# Fitting a nanobody to an SCP domain-containing protein

This site on an SCP domain-containing protein poses a mixed chemical problem. Aromatic rings lie among histidines, a glutamate and exposed strand backbone, so a binder must cover greasy surface while satisfying the polar groups it buries.

Target: MTMLISLSSISAFAAAGTAPTVNSSYEERVVQLVNIERQKNGLPSLHLDRAISDVAGTKSRDMAVNNYFAHYSPTYGMASDMLLKFGITWSTWGENIASGQDTPEIVVSEWMHSPTHKANILSPNFTFIGVGYYVDSSGTPYWTQMFTSDEK

Starting nanobody: QVQLQESGGGLVQAGGSLRLSCTTSGFTFSFYAMSWFRQAPGEEREFVGAISGSGDYADYADSVKGRFTISRDNAKNTFYLQMNSLKTEDTAVYYCAKPEHAVDGFSYSEKYYWGQGTQVTVSS

Computed backbone of the complex, before any changes:
Amino acid sequence: MTMLISLSSISAFAAAGTAPTVNSSYEERVVQLVNIERQKNGLPSLHLDRAISDVAGTKSRDMAVNNYFAHYSPTYGMASDMLLKFGITWSTWGENIASGQDTPEIVVSEWMHSPTHKANILSPNFTFIGVGYYVDSSGTPYWTQMFTSDEK
Amino acid sequence: QVQLQESGGGLVQAGGSLRLSCTTSGFTFSFYAMSWFRQAPGEEREFVGAISGSGDYADYADSVKGRFTISRDNAKNTFYLQMNSLKTEDTAVYYCAKPEHAVDGFSYSEKYYWGQGTQVTVSS
Repeated sequence: MTMLISLSSISAFAAAGTAPTVNSSYEERVVQLVNIERQKNGLPSLHLDRAISDVAGTKSRDMAVNNYFAHYSPTYGMASDMLLKFGITWSTWGENIASGQDTPEIVVSEWMHSPTHKANILSPNFTFIGVGYYVDSSGTPYWTQMFTSDEK
Repeated sequence: QVQLQESGGGLVQAGGSLRLSCTTSGFTFSFYAMSWFRQAPGEEREFVGAISGSGDYADYADSVKGRFTISRDNAKNTFYLQMNSLKTEDTAVYYCAKPEHAVDGFSYSEKYYWGQGTQVTVSS
């Protein structure tokens, strides 16, 4: 099934005189590329979940605004803490993050060339995915993907 | 701009130890997994090991596992290679390397920024 991705230019936030970019088409394209990799490996597609994408977007913005790059957020804790705060339940969860990659193709390729990130993308234990893309005022993109099991 | 400076190389007898340092500037150091590579005369650069941006996870080439340890001090923008039980085959120029982009953990990148290198010579 081919998903048509429409490019939308939505400025989600204006902080310091440069409008940061949120790009839902890029977020959807990451999911599409992840599912291509999963299909190559005989795995079911992950289902894009908007609520999980909202959490992932919050994480990407948090890293950009507070100038850190780590799974642990000084504000929110781990991805598991963030998911629970947004009302999302799970039996398993995972998180991949990246910064600097300009396109979905680049970021998915680089995650697939990283054993721990590839393991999340190809895990049979996940059924849902959300993706957050955020560009800071300096033009640096931040990417977050979050994965959950059948019980969101 | 991105700057990487190795130090701590030198001459050491087999079985000895050395500690290399890589001091960095021009980027947000804690975001990036950092790597050590080495190059013996007439050979291609080979991966030695890498450490995640947080310092919580490191991985090593099989030839150095158990003998080499990578650590980092994000407050000093510096990471280290502790080399123990050195062998003559460890003789090489050692380079620190920064990947072009950040992912959490490490990956093998097609593009690195490189330091100038520091010579390690292990004599018998």

All structures and outcomes here are computed predictions, not laboratory measurements. Numbering runs sequentially along each chain, not by an antibody scheme.

At the start, the binder's CDR1 rests F31 on target N67, Y68, F69 and Y142, while CDR3 follows a target strand and the neighboring helices. Each variant is compared with the working design, the best so far.

## S107L

Binder S107, in CDR3, lies against target S114. Does S107L make the nanobody less effective at binding?

Prediction: No, more effective, and S107L is carried forward. Leucine meets target E110 and H113, probably covering helix surface that serine cannot reach. The gain comes although binder D104 loses its backbone hydrogen bond with target I97.

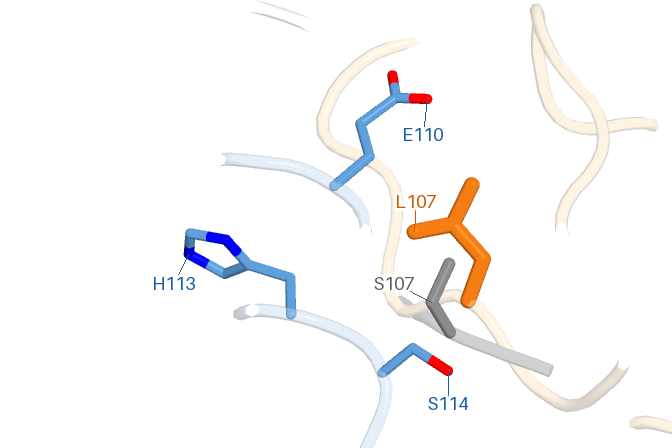
S107L, with the old side chain gray, the new one orange, and target E110, H113 and S114 blue. Only one of the repeated predictions is pictured each time, with dashes for its possible hydrogen bonds; the description keeps to bonds found in a majority of the models.

## H101T

Binder H101, in CDR3, touches target G100, Q101 and E110 and hydrogen-bonds to that glutamate. H101T: keep or toss?

Prediction: Toss; binding worsens greatly. No reliable pose emerges. Threonine may be too short to fill the space and reach the carboxylate.

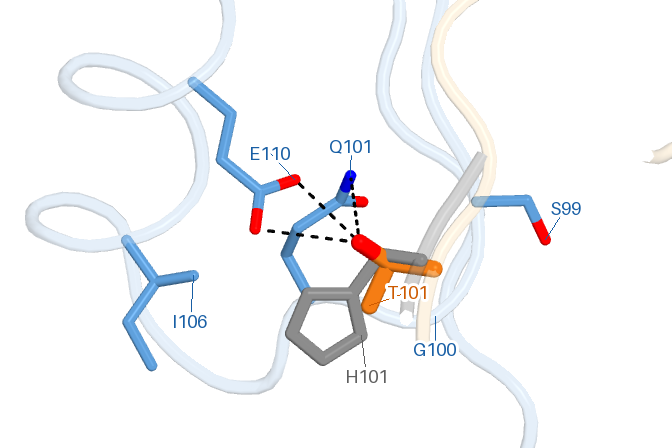
H101T near target G100, Q101 and E110.

## F31S

Binder F31 now sits against target Y68, F69 and Y142. Is F31S a help, a hindrance, or neither?

Prediction: A major hindrance. The binder cannot be placed with confidence, plausibly because a small hydroxyl side chain leaves the aromatic patch uncovered.

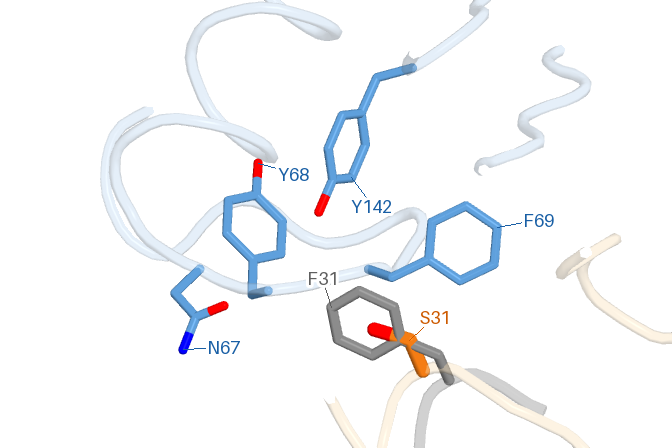
F31S beside target Y68, F69 and Y142.

## H101N/A102H/D104M

In CDR3, H101 hydrogen-bonds to target E110, A102 touches target F69 and pairs backbones with S99, and D104 hydrogen-bonds to target H71. Does H101N/A102H/D104M weaken binding?

Prediction: Yes, severely. No dependable complex results. Crowding at 102 or lost polar bonds could be responsible, but the three effects cannot be separated.

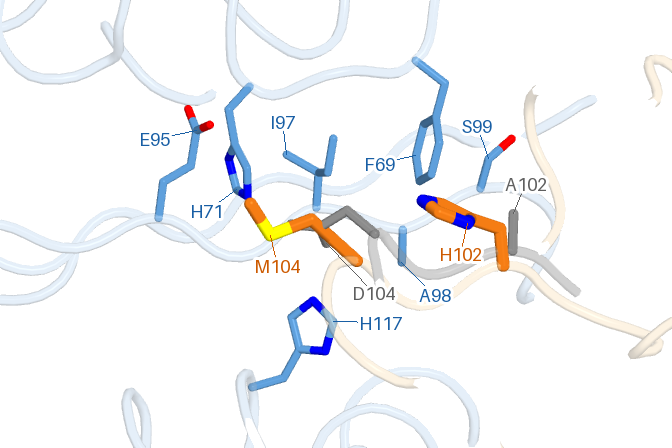
A102H and D104M laid onto the earlier design's pose, near target F69, H71 and S99.

## F106S

Binder F106, in CDR3, makes a backbone hydrogen bond to target S114. Should F106S be kept or tossed?

Prediction: Tossed; binding worsens. Serine only grazes target S114 and H117. Binder V103 leaves target W111, and binder L107 leaves target E110 and H113, though binder F31 and D104 gain contacts. Bulk at 106 may help position the loop.

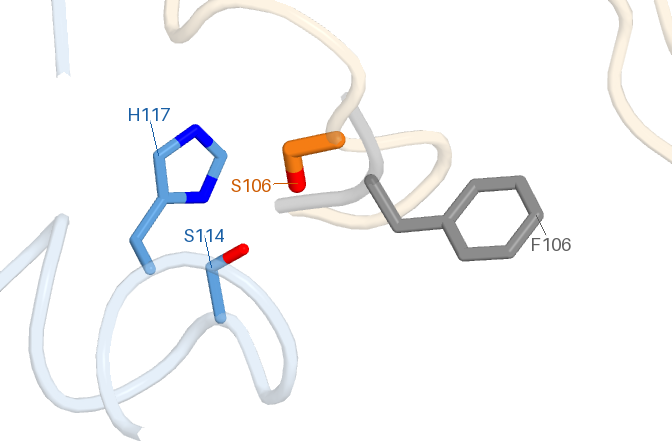
F106S with target S114 and H117.

## D104E

Binder D104 touches target H71 and I97, with a hydrogen bond to H71 and a backbone one to H117. What is the verdict on D104E?

Prediction: A help, and it joins the working design. Glutamate keeps those contacts, adds target F69 and restores the backbone pairing with I97. Its extra methylene may ease the fit in this version of the loop. Nearby, binder F106 trades its hydrogen bond for packing, while binder V103 and L107 lose target W111 and E110, respectively.

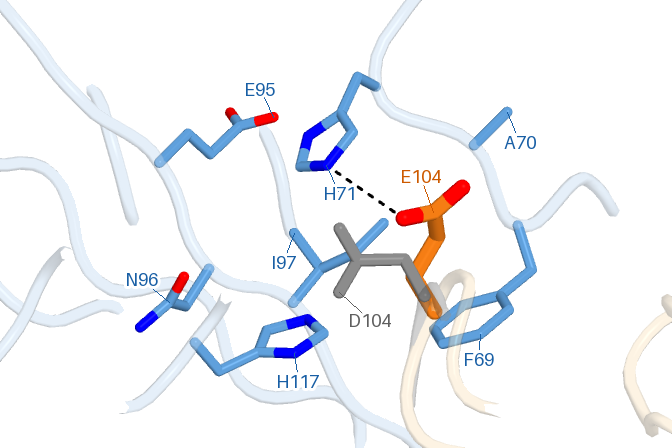
D104E among target F69, H71, I97 and H117.

## F106I

Binder F106 now lies on target H113, S114 and P115. Does F106I make binding less effective?

Prediction: Yes, far less. The variant has no trustworthy pose. With these loop neighbors, branched isoleucine may fit poorly where a flat ring sits.

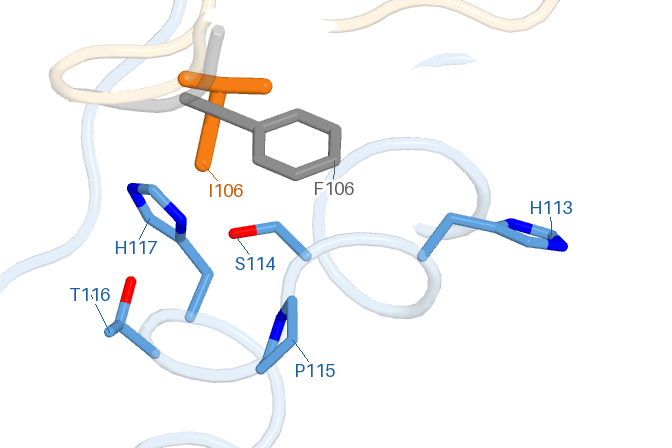
F106I against target H113, S114 and P115.

## F31R

Binder F31 contacts target N67, Y68, F69 and Y142. F31R: keep or toss?

Prediction: Toss; binding is much worse. Arginine touches target F69 and Y142 and hydrogen-bonds to the latter, but loses N67 and Y68. Binder F106 also slips off target H113 and P115. The new bond apparently cannot repay the lost ring packing.

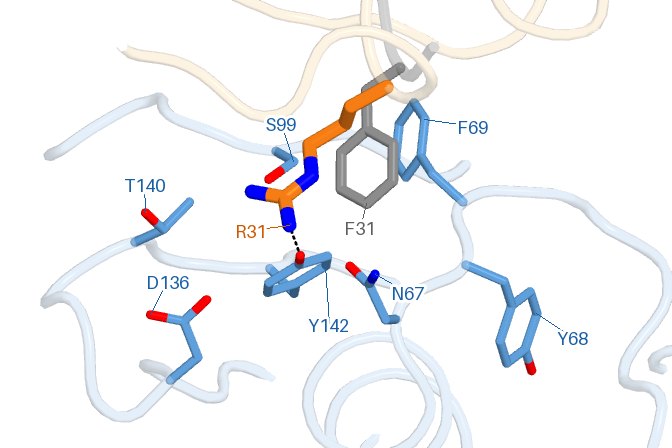
F31R with target N67, Y68, F69 and Y142.

## F31L

Leucine offers a nonaromatic hydrocarbon in place of binder F31, on target N67, Y68, F69 and Y142. Does F31L help, hinder, or do neither?

Prediction: It hinders greatly. No convincing pose is found, suggesting that this patch needs the ring's shape as well as its greasiness.

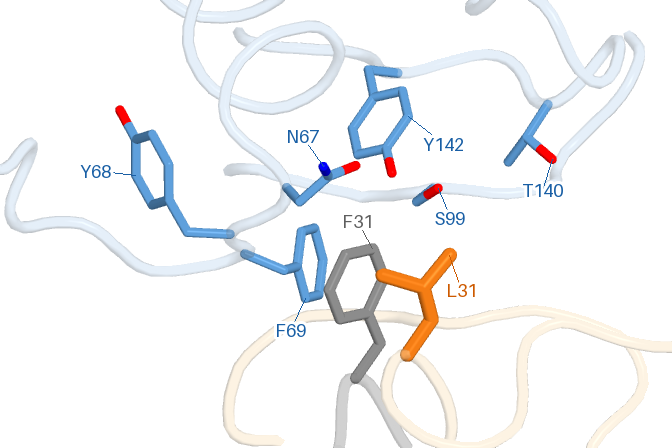
F31L facing target Y68, F69 and Y142.

## Y32S/A102S/F106L

Binder Y32, in CDR1, skims target S99. Binder A102 contacts target F69, S99 and Q101, and binder F106 covers target H113 through P115. Does Y32S/A102S/F106L impair binding?

Prediction: Yes, badly. The binder's placement is uncertain, so contacts offer no explanation, and no single substitution can be blamed.

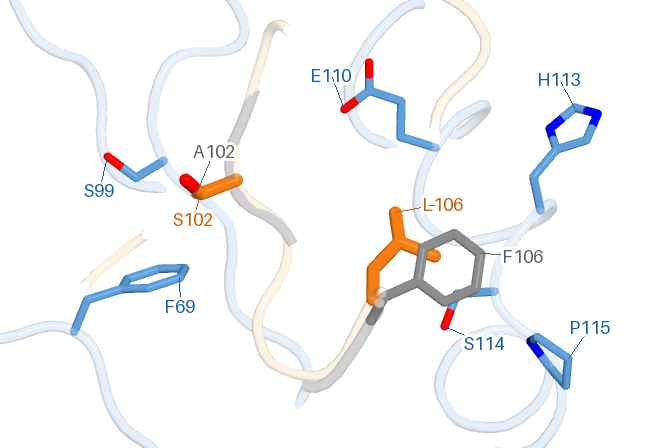
A102S and F106L near target F69, S99, H113 and P115.

## F31T

Binder F31 spans the target's N67 to F69 loop and Y142. Is F31T one to keep or toss?

Prediction: Toss; binding falls sharply. Threonine reaches only target F69, and binder E110 loses its hydrogen bond to target H113. Poor coverage of the aromatic patch is again the likely cause.

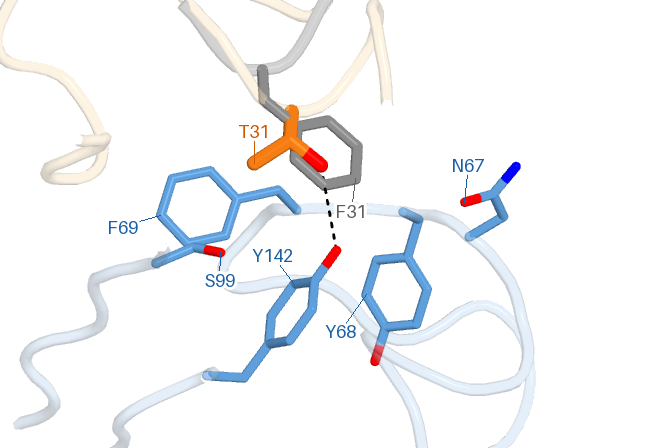
F31T beside target N67, Y68, F69 and Y142.

## V103I

Binder V103, in CDR3, rests on target H117. Is V103I a help, a hindrance, or neither?

Prediction: Neither, really, so valine stays. Isoleucine adds contact with target E110 and W111. There seems to be room for more carbon, but little reward.

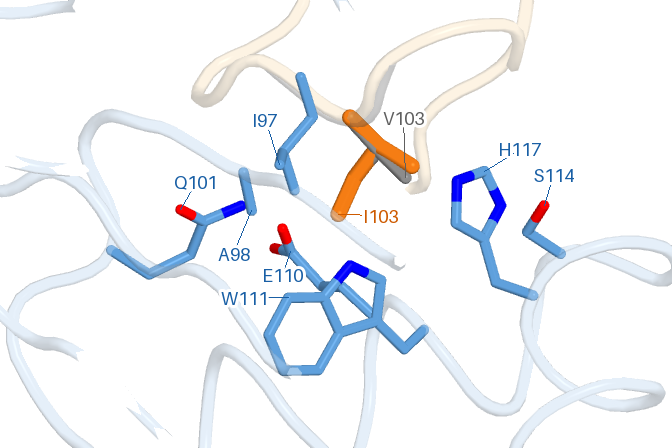
V103I near target E110, W111 and H117.

## H101S

Binder H101 lies along target G100 and Q101, and both touches and hydrogen-bonds to target E110. Does H101S make the binder less effective?

Prediction: Yes, much less. Serine hydrogen-bonds to target Q101 and E110 but no longer packs against that glutamate. Hydrogen bonding alone seems unable to replace the histidine ring.

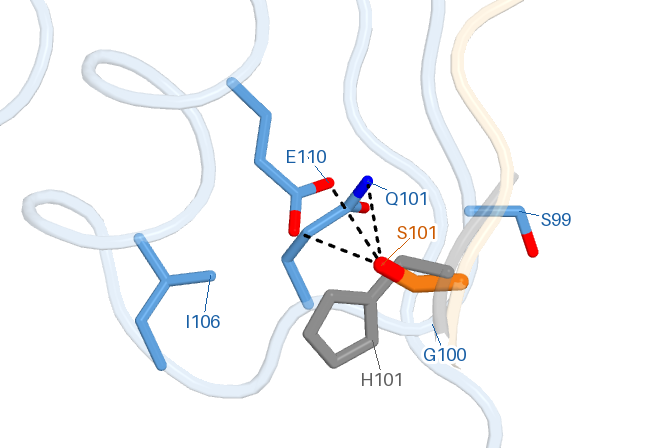
H101S with target G100, Q101 and E110.

## E104H

Binder E104 touches target F69, H71 and I97 and hydrogen-bonds to H71. E104H: keep or toss?

Prediction: Toss; binding worsens. Histidine retains the backbone bonds and gains target A70 but loses H71, which probably prefers a carboxylate partner.

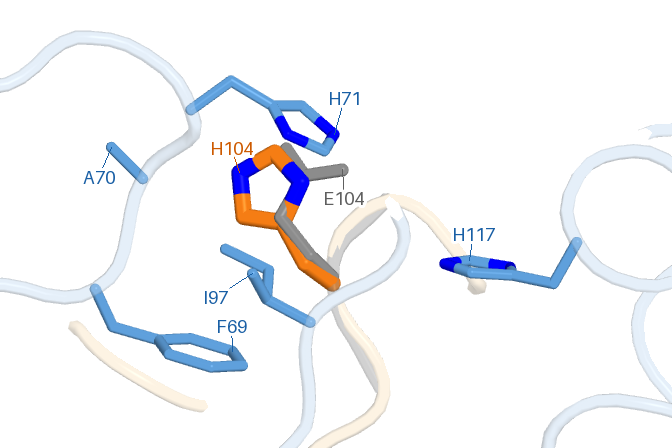
E104H among target F69, A70, H71 and I97.

## E104D/F106I/E110T

In CDR3, binder E104 hydrogen-bonds to target H71, binder F106 covers target H113 through P115, and binder E110 hydrogen-bonds to target H113. What is the verdict on E104D/F106I/E110T?

Prediction: A help, and all three enter the working design. D104 keeps the bond to target H71, I106 makes a backbone hydrogen bond to target S114, and T110 hydrogen-bonds to target E110. Binder V103 regains target W111, binder L107 settles on target E110 and H113, and binder E100 no longer sits near the like-charged target E110.

Reduced repulsion and a resettled loop may explain the gain, though no substitution can take sole credit. F106I alone fares far worse, so its effect appears to depend on its neighbors.

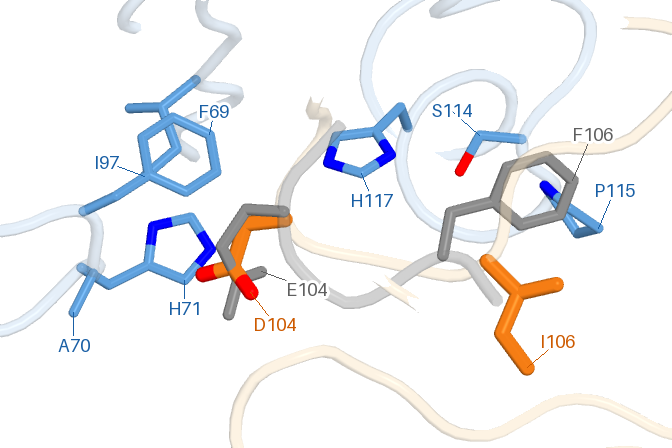
E104D and F106I with target H71, I97, S114 and H117.

## S109D

Binder S109, in CDR3, touches target H113. Does S109D weaken binding?

Prediction: No, it strengthens it, and S109D is carried forward. Aspartate touches the same histidine. A favorable electrostatic interaction is possible, but the contacts do not reveal the reason.

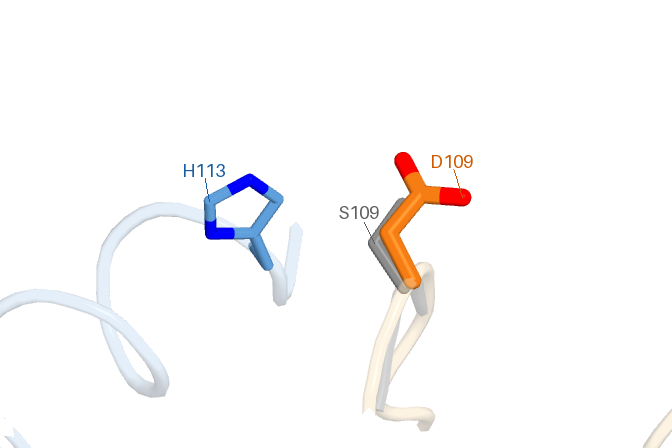
S109D beside target H113.

## Y57F

Binder Y57, in CDR2, only brushes target T116. Y57F: keep or toss?

Prediction: Either; binding is about the same, and tyrosine stays. Phenylalanine makes no lasting target contact, so the hydroxyl probably contributes little.

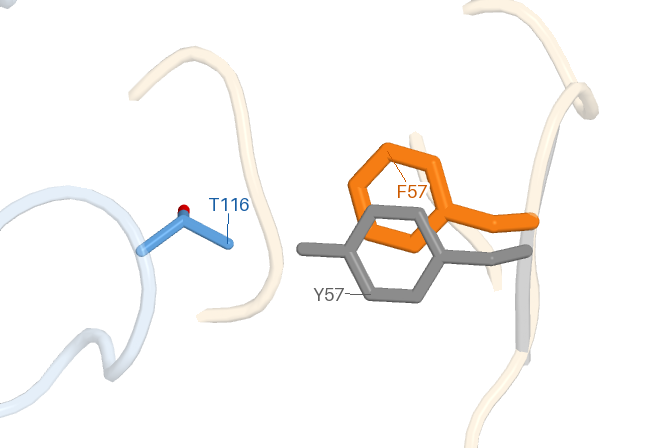
Y57F near target T116.

## What does this target want from a binder?

The best design carries F106I/S107L/S109D/E110T and is predicted to bind far better than the start.

Final nanobody: QVQLQESGGGLVQAGGSLRLSCTTSGFTFSFYAMSWFRQAPGEEREFVGAISGSGDYADYADSVKGRFTISRDNAKNTFYLQMNSLKTEDTAVYYCAKPEHAVDGILYDTKYYWGQGTQVTVSS

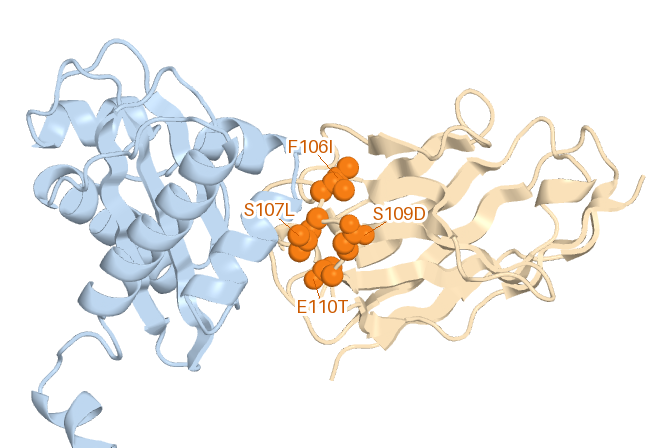
The final complex, with the target pale blue, the binder pale orange, and side chains that differ from the start as orange spheres.

The predictions favor phenylalanine at binder position 31, against target Y68, F69 and Y142, and histidine at 101, against target G100, Q101 and E110. They favor an acid at 104 for target H71, with either length serving in a suitable loop. Binder A102 pairs with the target strand at S99, though its replacements are tested only in combinations. Valine and isoleucine serve about equally at 103.

Around target E110 and H113, the predictions favor binder L107 and D109, with I106 and T110 taken together alongside D104. Binder Y108 also pairs backbones with target H113 and rests on P115.

They disfavor giving up the rings at 31 and 101, removing the acid at 104, and putting serine or isoleucine at 106 as a lone change. Added contacts or hydrogen bonds do not by themselves ensure better predicted binding.